Nanobody design against a response regulator domain

The target was a response regulatory domain-containing protein from an unclassified member of the Elusimicrobiota; the sequence used may be just one domain of it.

Target sequence: MPAPVYILIVDDDPMILDLMTATLESAGYRVTTATDAWQEVVQAQGLKIGLVISDIQMPGVGTGVDAVKHLRSLPTISPLLPVIFMTGLSLERAREMIPKDPKIRLIGKPLNFEELRVAIRELTGIDRPL

The binder was a nanobody (VHH) of 123 residues. Both chains are numbered sequentially, so the positions do not follow an antibody numbering scheme.

Starting nanobody: QVQLQESGGGLVQPGGSLRLSCAASGDNFSSYSVGWYRQAPGHQRELVAVKFSGGSTYYTESVKGRFTISRDNARKMVYLQMNSLKPEDTAVYYCNAENLAARLLEGEEGLYWGQGTQVTVSS

In silico complex, binder last:
Amino acid sequence: MPAPVYILIVDDDPMILDLMTATLESAGYRVTTATDAWQEVVQAQGLKIGLVISDIQMPGVGTGVDAVKHLRSLPTISPLLPVIFMTGLSLERAREMIPKDPKIRLIGKPLNFEELRVAIRELTGIDRPL
Amino acid sequence: QVQLQESGGGLVQPGGSLRLSCAASGDNFSSYSVGWYRQAPGHQRELVAVKFSGGSTYYTESVKGRFTISRDNARKMVYLQMNSLKPEDTAVYYCNAENLAARLLEGEEGLYWGQGTQVTVSS
Repeated sequence: MPAPVYILIVDDDPMILDLMTATLESAGYRVTTATDAWQEVVQAQGLKIGLVISDIQMPGVGTGVDAVKHLRSLPTISPLLPVIFMTGLSLERAREMIPKDPKIRLIGKPLNFEELRVAIRELTGIDRPL
Repeated sequence: QVQLQESGGGLVQPGGSLRLSCAASGDNFSSYSVGWYRQAPGHQRELVAVKFSGGSTYYTESVKGRFTISRDNARKMVYLQMNSLKPEDTAVYYCNAENLAARLLEGEEGLYWGQGTQVTVSS
């Protein structure tokens, strides 16, 4: 029997975690949360993660290639684990921090759920109203 | 369910070529994104190339211009043509197939790996 696959949301702001969890669960996704990069790794080891939505401020974001590469090497994780980064920085500056990768997208804060919907559709093929 | 079986690995000289094949079984092959990854001893598995179900194709920088991924949906095959091989291309190469929507919405496996095939580039 296949185990559930989760969206992992990573942000140190509990209000963002609560809002995004409620929104995504309402749309039929299964959601789990973490507050930093180390908790993200621990959560990924315990669950099947199919999509990460993360604040760009995680420790080691300047090495985002390595963080994504590490997660994608875990046995329960897709080697093409899609990632959506969220940022309060200007998008131009944030793009300089992120590797060019076919399964990475960037969205700004404050969150626009239509932008999130588009990013999810582009990465997964799923198009559900949020 | 999808099962994947790689072939075509071997020993080759620097500058040489190899063509890897991956035979898939199961339904709805065309709905899967397919790809090749590699893992050298002591290193993490890394992306080499992906051909998405929507038709787009991506290569990691170190193989652009040298490697070509292709697929044949009728025969359920995935290929990796590797030209101008270098010693740093030495690794076990894995074929992969994924349907992420099936995973996220339906809780289905939707993620499959082959057993791997060894490529060794050595003089």

The site on the target consisted mostly of loops, with some neighbouring strand and helix. One patch included Val5, Tyr29, Gly50, Thr124, Ile126 and Arg128, with Lys48 nearby, and faced the nanobody's CDR3. A second, formed by Ser78, Pro79, Leu80 and Pro82, met CDR3 and the framework. A third, running from Lys100 to Lys103, lay opposite CDR2.

All structures and binding outcomes described here were computed with a model, and none was measured. Each step made one or more swaps in the template, meaning the best design so far, and was compared with it.

Step 1. Leu105 in CDR3, which rested against the target's Tyr29, Ile126 and Arg128, was changed to Thr. By the model, the variant was less likely to bind, and the template was kept. No reliable placement on the target emerged. Threonine is shorter and more polar than leucine, so it probably could not cover the surface formed by an aromatic ring, a hydrophobic side chain and the stem of an arginine.

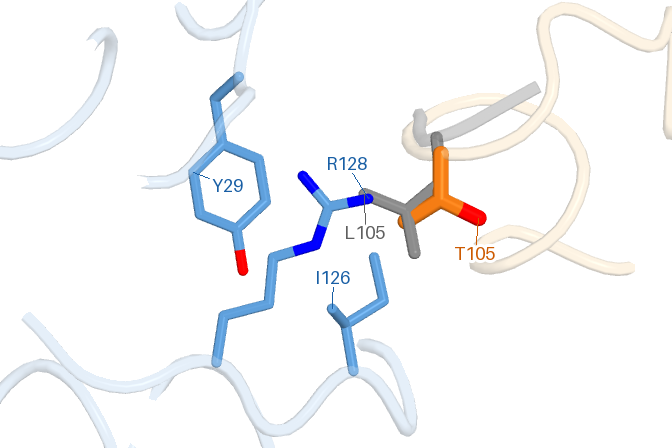
Leu105 to Thr beside the target's Tyr29, Ile126 and Arg128, with the old side chain in gray, the new one in orange and target residues in blue. Dashes in these pictures mark polar contacts in a single prediction; some don't hold up in repeat predictions, and the text doesn't count them.

Step 2. The swap was Asn96 to Ser, at the base of CDR3, where the asparagine had no consistent contact with the target. The predicted likelihood of binding fell, and the swap was dropped. The model could not dock the variant with confidence. Contacts did not explain this, though Asn96 may have helped support the loop from within the nanobody.

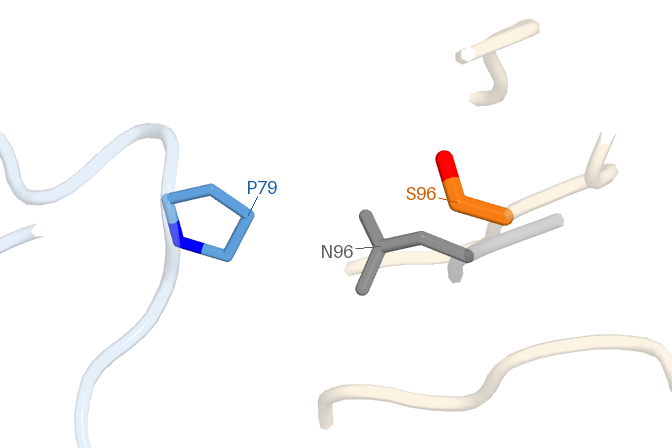
Asn96 to Ser, shown with the target's Pro79.

Step 3. Two CDR3 swaps came together, Glu98 to Arg and Ala101 to Phe. The glutamate had grazed the target's Ser78 and Leu80, while the alanine lay against Ile126. The model judged this pair far less likely to bind, so the template stood. The complex had no dependable geometry. A charge reversal and a much larger side chain had arrived at once, and either could have disturbed the fit.

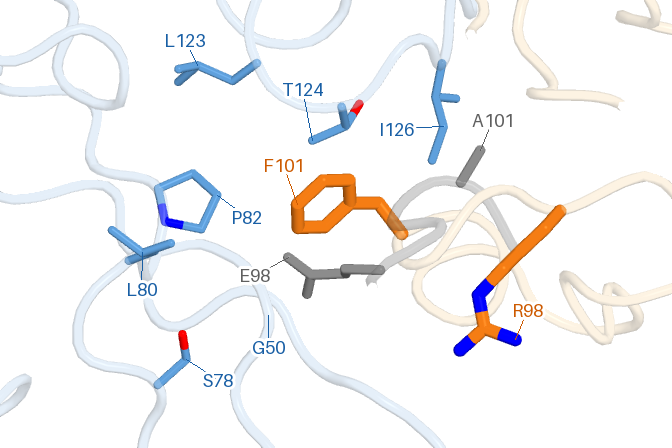
Glu98 to Arg and Ala101 to Phe, with target residues including Ser78, Leu80, Thr124 and Ile126.

Step 4. Ala101, the CDR3 residue against the target's Ile126, was changed to Pro. This design was more likely to bind, by the model, and became the template. Proline touched Ile126 just as alanine had. Because its ring restricts the backbone while remaining compact and nonpolar, it may have held CDR3 in a shape suited to this patch.

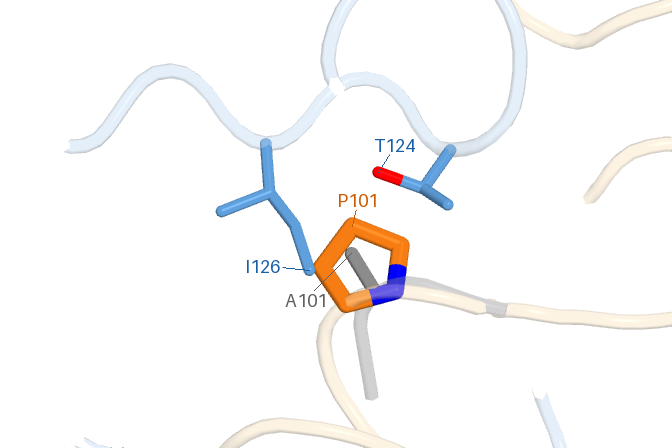
Ala101 to Pro, next to the target's Thr124 and Ile126.

Step 5. The swap was Glu108 to Leu in CDR3, where the glutamate had only brushed the target's Pro2 and Val5. The modelled chance of binding was essentially unchanged, and the template remained. Leucine made only a glancing contact with Pro2. The position seemed too peripheral for the exchange of a charge for a hydrophobic group to matter much.

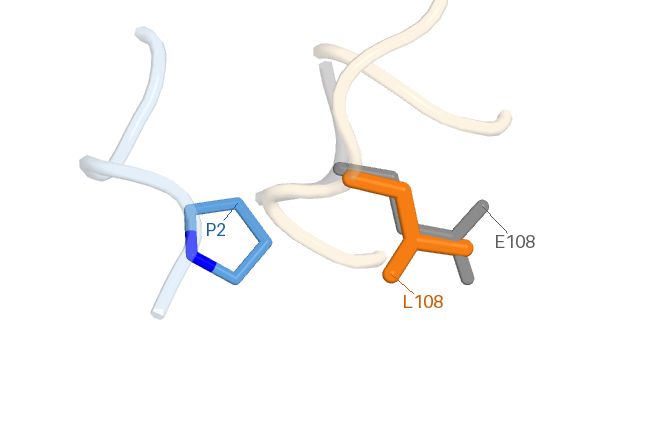
Glu108 to Leu, near the target's Pro2.

Step 6. This step combined Phe52 to Leu in CDR2 with Pro101 to Met and Glu108 to Phe in CDR3. Phe52 had leaned on the target's Pro102 and Lys103, Pro101 had met Ile126, and Glu108 had skimmed Pro2 and Val5. Binding became far less likely in the prediction, and none of the swaps was kept. No trustworthy binding arrangement was found. Losing the proline that had helped in step 4 was a plausible cause, but the three swaps could not be separated.

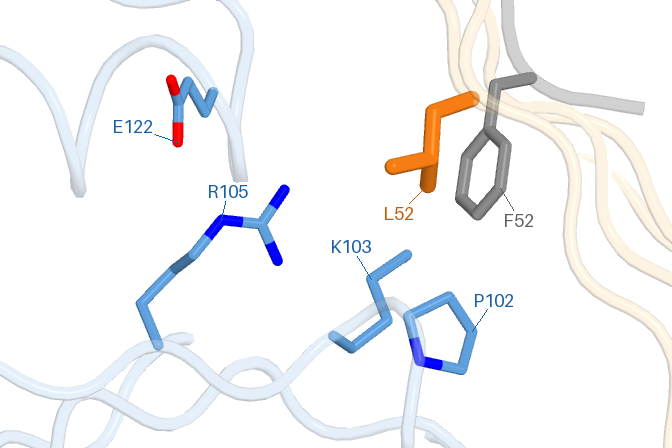
Phe52 to Leu, with target residues including Pro102 and Lys103.

Step 7. Two CDR3 leucines were replaced, Leu100 by Met and Leu111 by Ser. The first had sat against the target's Pro82 and Thr124, and the second against Ser78. The model rated the result less likely to bind, leaving the template in place. Met100 retained Thr124 but not Pro82, and Ser111 had no steady partner. Elsewhere, the binder's Leu47 reached the target's Pro102 and its Glu98 formed a salt bridge with Lys103, while its Val50 left Leu80. Those gains apparently did not offset the thinner packing around the target's Ser78 to Pro82 loop.

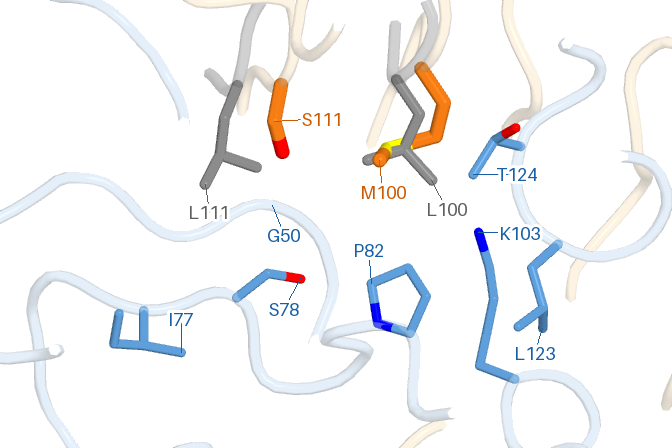
Leu100 to Met and Leu111 to Ser, with target residues including Ser78, Pro82 and Thr124.

Step 8. Glu109 in CDR3, which formed a salt bridge with the target's Lys48, was changed to Trp. By the model, this variant was much less likely to bind, and it was set aside. Its position on the target was uncertain. Tryptophan could not supply the negative charge that paired with the lysine, and its bulk may also have been hard to accommodate.

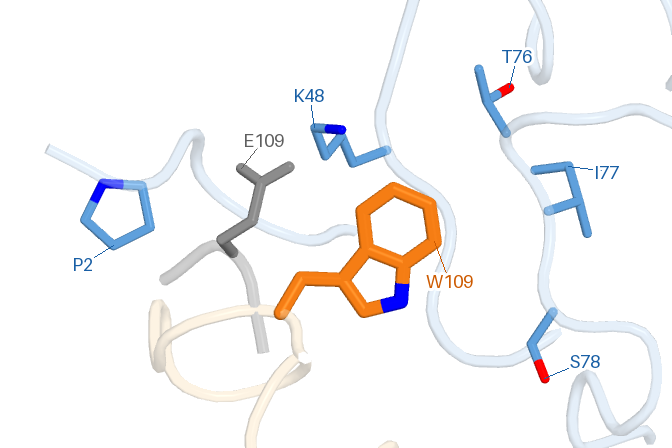
Glu109 to Trp, with target residues including Lys48, Thr76 and Ser78.

Step 9. The swap was Ser33 to Glu in CDR1, where the serine had made no lasting contact with the target. The model found the new design more likely to bind, and it took over as the template. Glu33 formed a salt bridge with the target's Lys103. The longer, negatively charged side chain probably helped by reaching a positive group that serine had left unused.

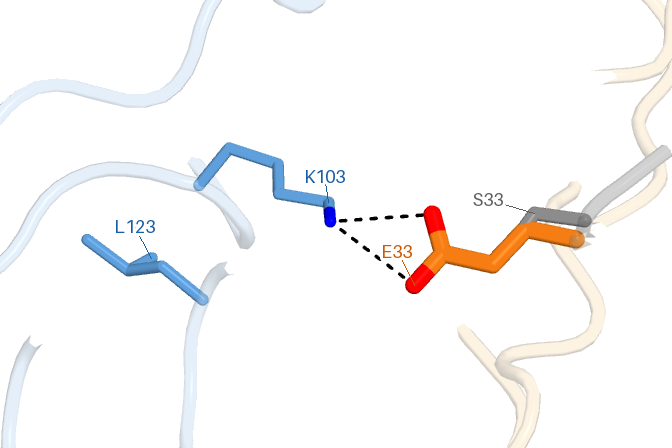
Ser33 to Glu, with the target's Lys103 and Leu123.

Step 10. Three swaps were made: Asn28 to Ser in CDR1, Phe52 to Leu in CDR2 and Glu108 to Leu in CDR3. Asn28 had no regular target contact, Phe52 lay on the target's Pro102 and Lys103, and Glu108 just reached Pro2 and Val5. The predicted likelihood of binding rose, and all three entered the template. Ser28 stayed clear of the target, Leu52 only grazed Pro102 and Lys103, and Leu108 brushed Pro2. These contacts did not account for the gain, and no single swap could be credited. The result did show that Leu52 was tolerated here, which pointed suspicion in step 6 toward the other two swaps.

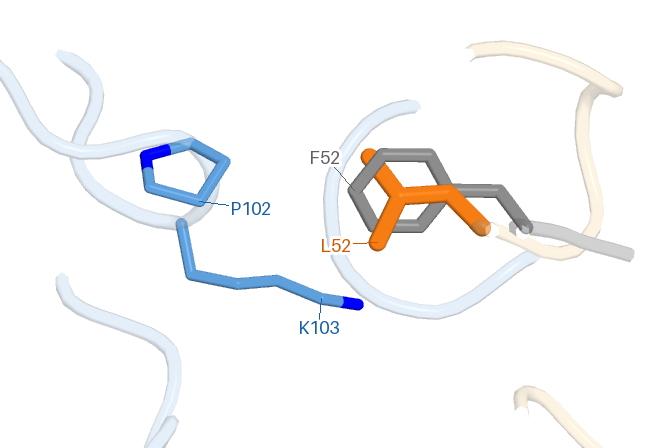
Phe52 to Leu, opposite the target's Pro102 and Lys103.

Step 11. Glu109, the binder's salt-bridge partner for the target's Lys48, was changed to Tyr. The variant came out less likely to bind in the model and was not adopted. Tyr109 settled on the target's Val5, and other CDR3 contacts rearranged. Leu100 moved from Thr124 to Gly50, Pro101 moved from Ile126 to Thr124, Arg103 lost Val5, and Leu108 closed on Pro2. Together with step 8, this suggested that an acid suited the position better than an aromatic ring, whether through charge or size.

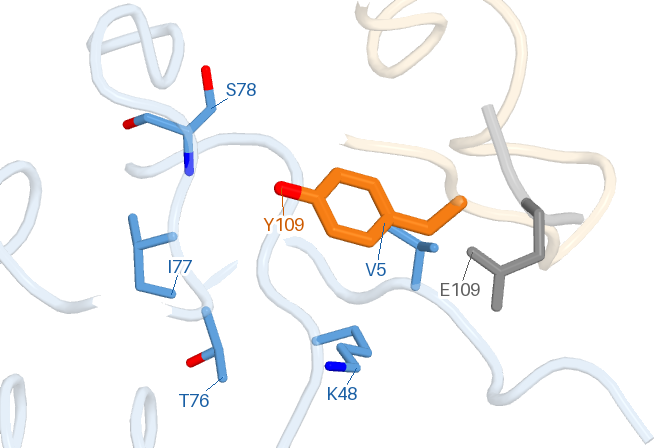
Glu109 to Tyr, with target residues including Val5 and Lys48.

Step 12. Tyr58 to Phe in CDR2 was paired with Leu100 to Lys in CDR3. The tyrosine had rested on the target's Pro102, and the leucine on Pro82 and Thr124. By the model, binding was less likely, so the template was retained. The nanobody shifted on the target. Phe58 spread across the target's Lys100, Asp101 and Pro102, while the binder's new Lys100 found no stable contact. Ala102 gained a backbone hydrogen bond to the target's Thr124, but the binder's Leu47, Pro101 and Arg103 lost Leu80, Ile126 and Val5, respectively. Putting a charge where leucine had packed seemed the likelier problem, although it was not tested alone.

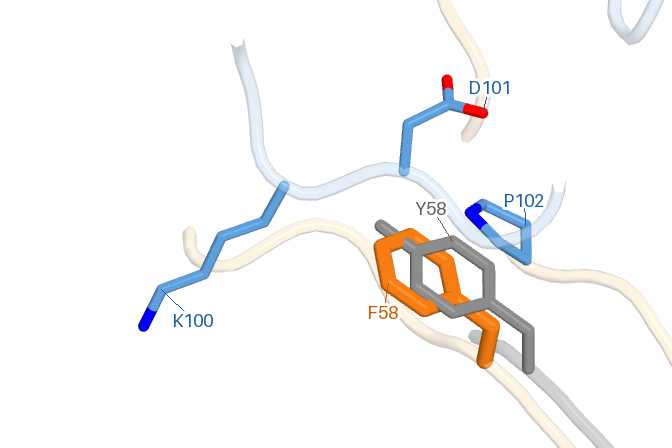
Tyr58 to Phe, beside the target's Lys100, Asp101 and Pro102.

Step 13. Leu52 to Phe and Pro101 to Ala restored two starting residues. Leu52 had lightly touched the target's Pro102 and Lys103, and Pro101 had lain against Ile126. The model made this design far less likely to bind, and the template was unchanged. Phe52 packed more fully on Pro102 and Lys103, and Ala101 still met Ile126. Elsewhere, the binder's Glu98 lost a hydrogen bond to Ser78, Val50 lost Leu80, and Tyr37 slid from Pro79 to Leu80, while Leu47 gained Pro102 and Leu100 gained Gly50. The drop agreed with the value of proline seen in step 4, though Phe52 may have contributed.

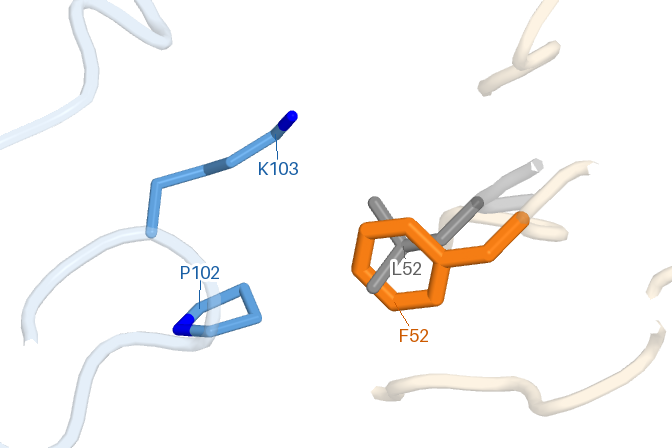
Leu52 to Phe, with the target's Pro102 and Lys103.

Step 14. The swaps, all in CDR3, were Glu98 to Leu, Arg103 to Trp and Leu105 to Ile. Glu98 had hydrogen-bonded to the target's Ser78, Arg103 had touched Val5, and Leu105 had covered Tyr29, Ile126 and Arg128. The computed likelihood of binding dropped sharply, and the swaps were discarded. Leu98 lay on Ser78 and Leu80, Trp103 spanned Val5, Lys48, Ile49 and Gly50, and Ile105 kept leucine's partners. The binder's Leu104 traded Thr124 for Val5, Leu100 gained Gly50, and Gln44 hydrogen-bonded to Ser73. Broader contact had not meant a better prediction. The lost Glu98 hydrogen bond or crowding by tryptophan may have been responsible.

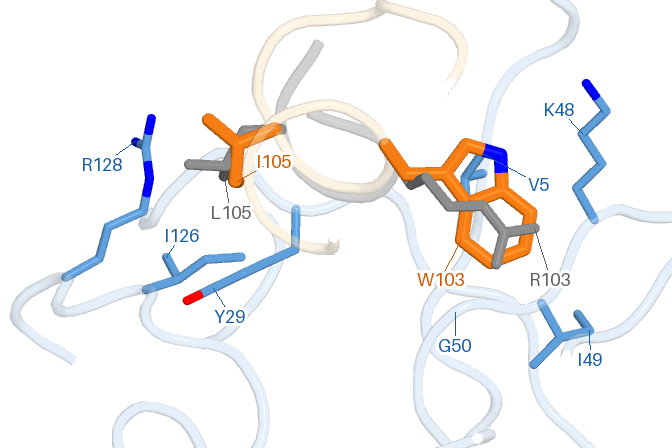
Arg103 to Trp and Leu105 to Ile, with target residues including Val5, Tyr29, Lys48, Ile126 and Arg128.

Step 15. Adjacent CDR3 residues were changed, Ala102 to Arg and Arg103 to Gln. The alanine had no persistent target contact, and the arginine lay against the target's Val5. This variant was more likely to bind, according to the model, and became the template. Arg102 had no steady partner, and Gln103 kept the Val5 contact, so the contacts offered no clear explanation. Moving a positive charge away from the vicinity of the target's Lys48 might have helped, but neither swap was isolated.

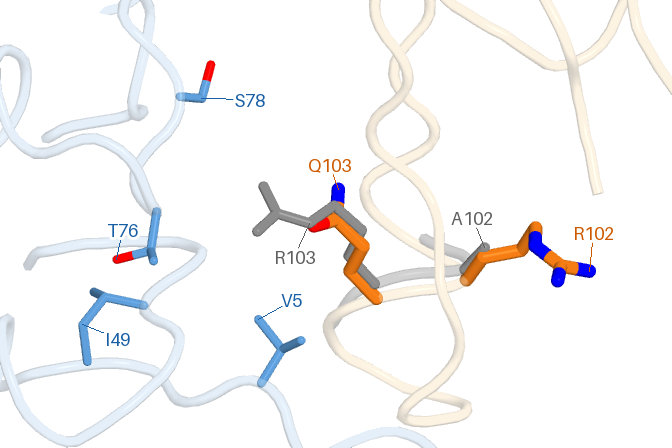
Ala102 to Arg and Arg103 to Gln, with the target's Val5, Ile49, Thr76 and Ser78.

Step 16. Leu111 in CDR3, which sat against the target's Ser78, was changed to Val. The model gave a lower likelihood of binding, and leucine stayed. Val111 no longer held a contact with the target. Valine is also hydrophobic but is one carbon shorter, which suggested that reach mattered here.

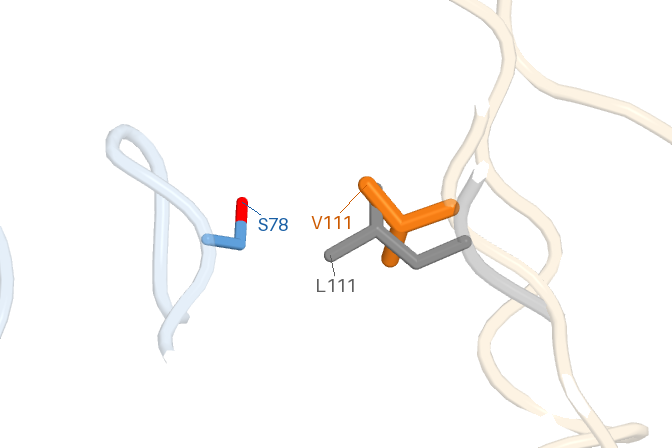
Leu111 to Val, near the target's Ser78.

Step 17. The same Leu111, resting on the target's Ser78, was changed to Asp. This design was less likely to bind, by the model, and the template was kept. Asp111 only skimmed Ser78, while the binder's Glu98 lost its hydrogen bond to that serine and Val50 lost Leu80. Serine, valine and aspartate had all weakened the contact from position 111, so leucine's combination of length and nonpolar surface probably suited it.

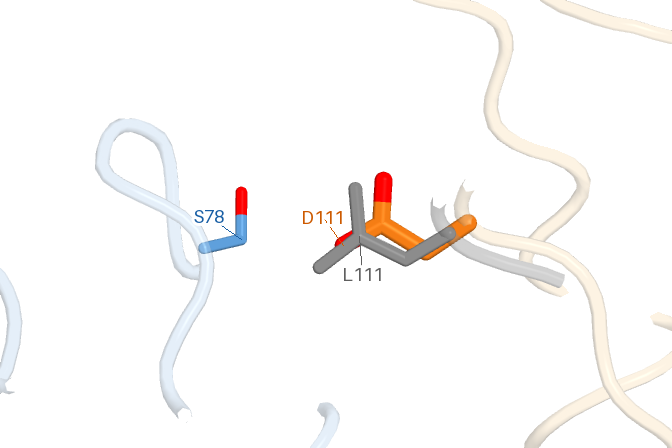
Leu111 to Asp, near the target's Ser78.

The best design overall was the template from step 15. It carried Asn28 to Ser, Ser33 to Glu, Phe52 to Leu, Ala101 to Pro, Ala102 to Arg, Arg103 to Gln and Glu108 to Leu. By the model, it was far more likely to bind than the starting nanobody, and its interface was predicted with confidence.

Final nanobody: QVQLQESGGGLVQPGGSLRLSCAASGDSFSSYEVGWYRQAPGHQRELVAVKLSGGSTYYTESVKGRFTISRDNARKMVYLQMNSLKPEDTAVYYCNAENLPRQLLEGLEGLYWGQGTQVTVSS

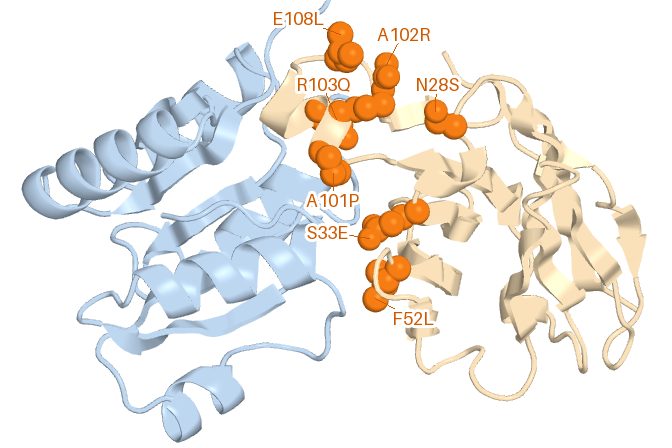
The whole final complex, with the target in pale blue, the binder in pale orange and the side chains that differ from the start as orange spheres.

For this target, the predictions favored a CDR3 that laid aliphatic side chains across the site: Leu100 on the target's Pro82 and Thr124, Pro101 on Ile126, Leu104 on Gly50, Thr124 and Ile126, Leu105 on Tyr29, Ile126 and Arg128, and Leu111 on Ser78. The binder's Gln103 met Val5. Its Tyr37, Leu47, Val50, Tyr58 and Trp113 covered the target's Pro79, Leu80 and Pro102, although none of these was varied alone. The favored polar contacts came from glutamates, with Glu33 pairing with the target's Lys103 and Glu98 hydrogen-bonding to Ser78. Glutamate was also preferred at binder position 109, even though its bridge to Lys48 was not among the steady contacts of the final design.

The predictions argued against shorter or more polar residues at binder positions 105 and 111, aromatic rings at 109, and serine in place of Asn96. With less certainty, since the swaps came in groups, they also argued against giving up Glu98 or Leu100 and against large side chains at 101. The clearest predicted gains came from a proline at 101 and an acid at 33 within reach of the target's Lys103.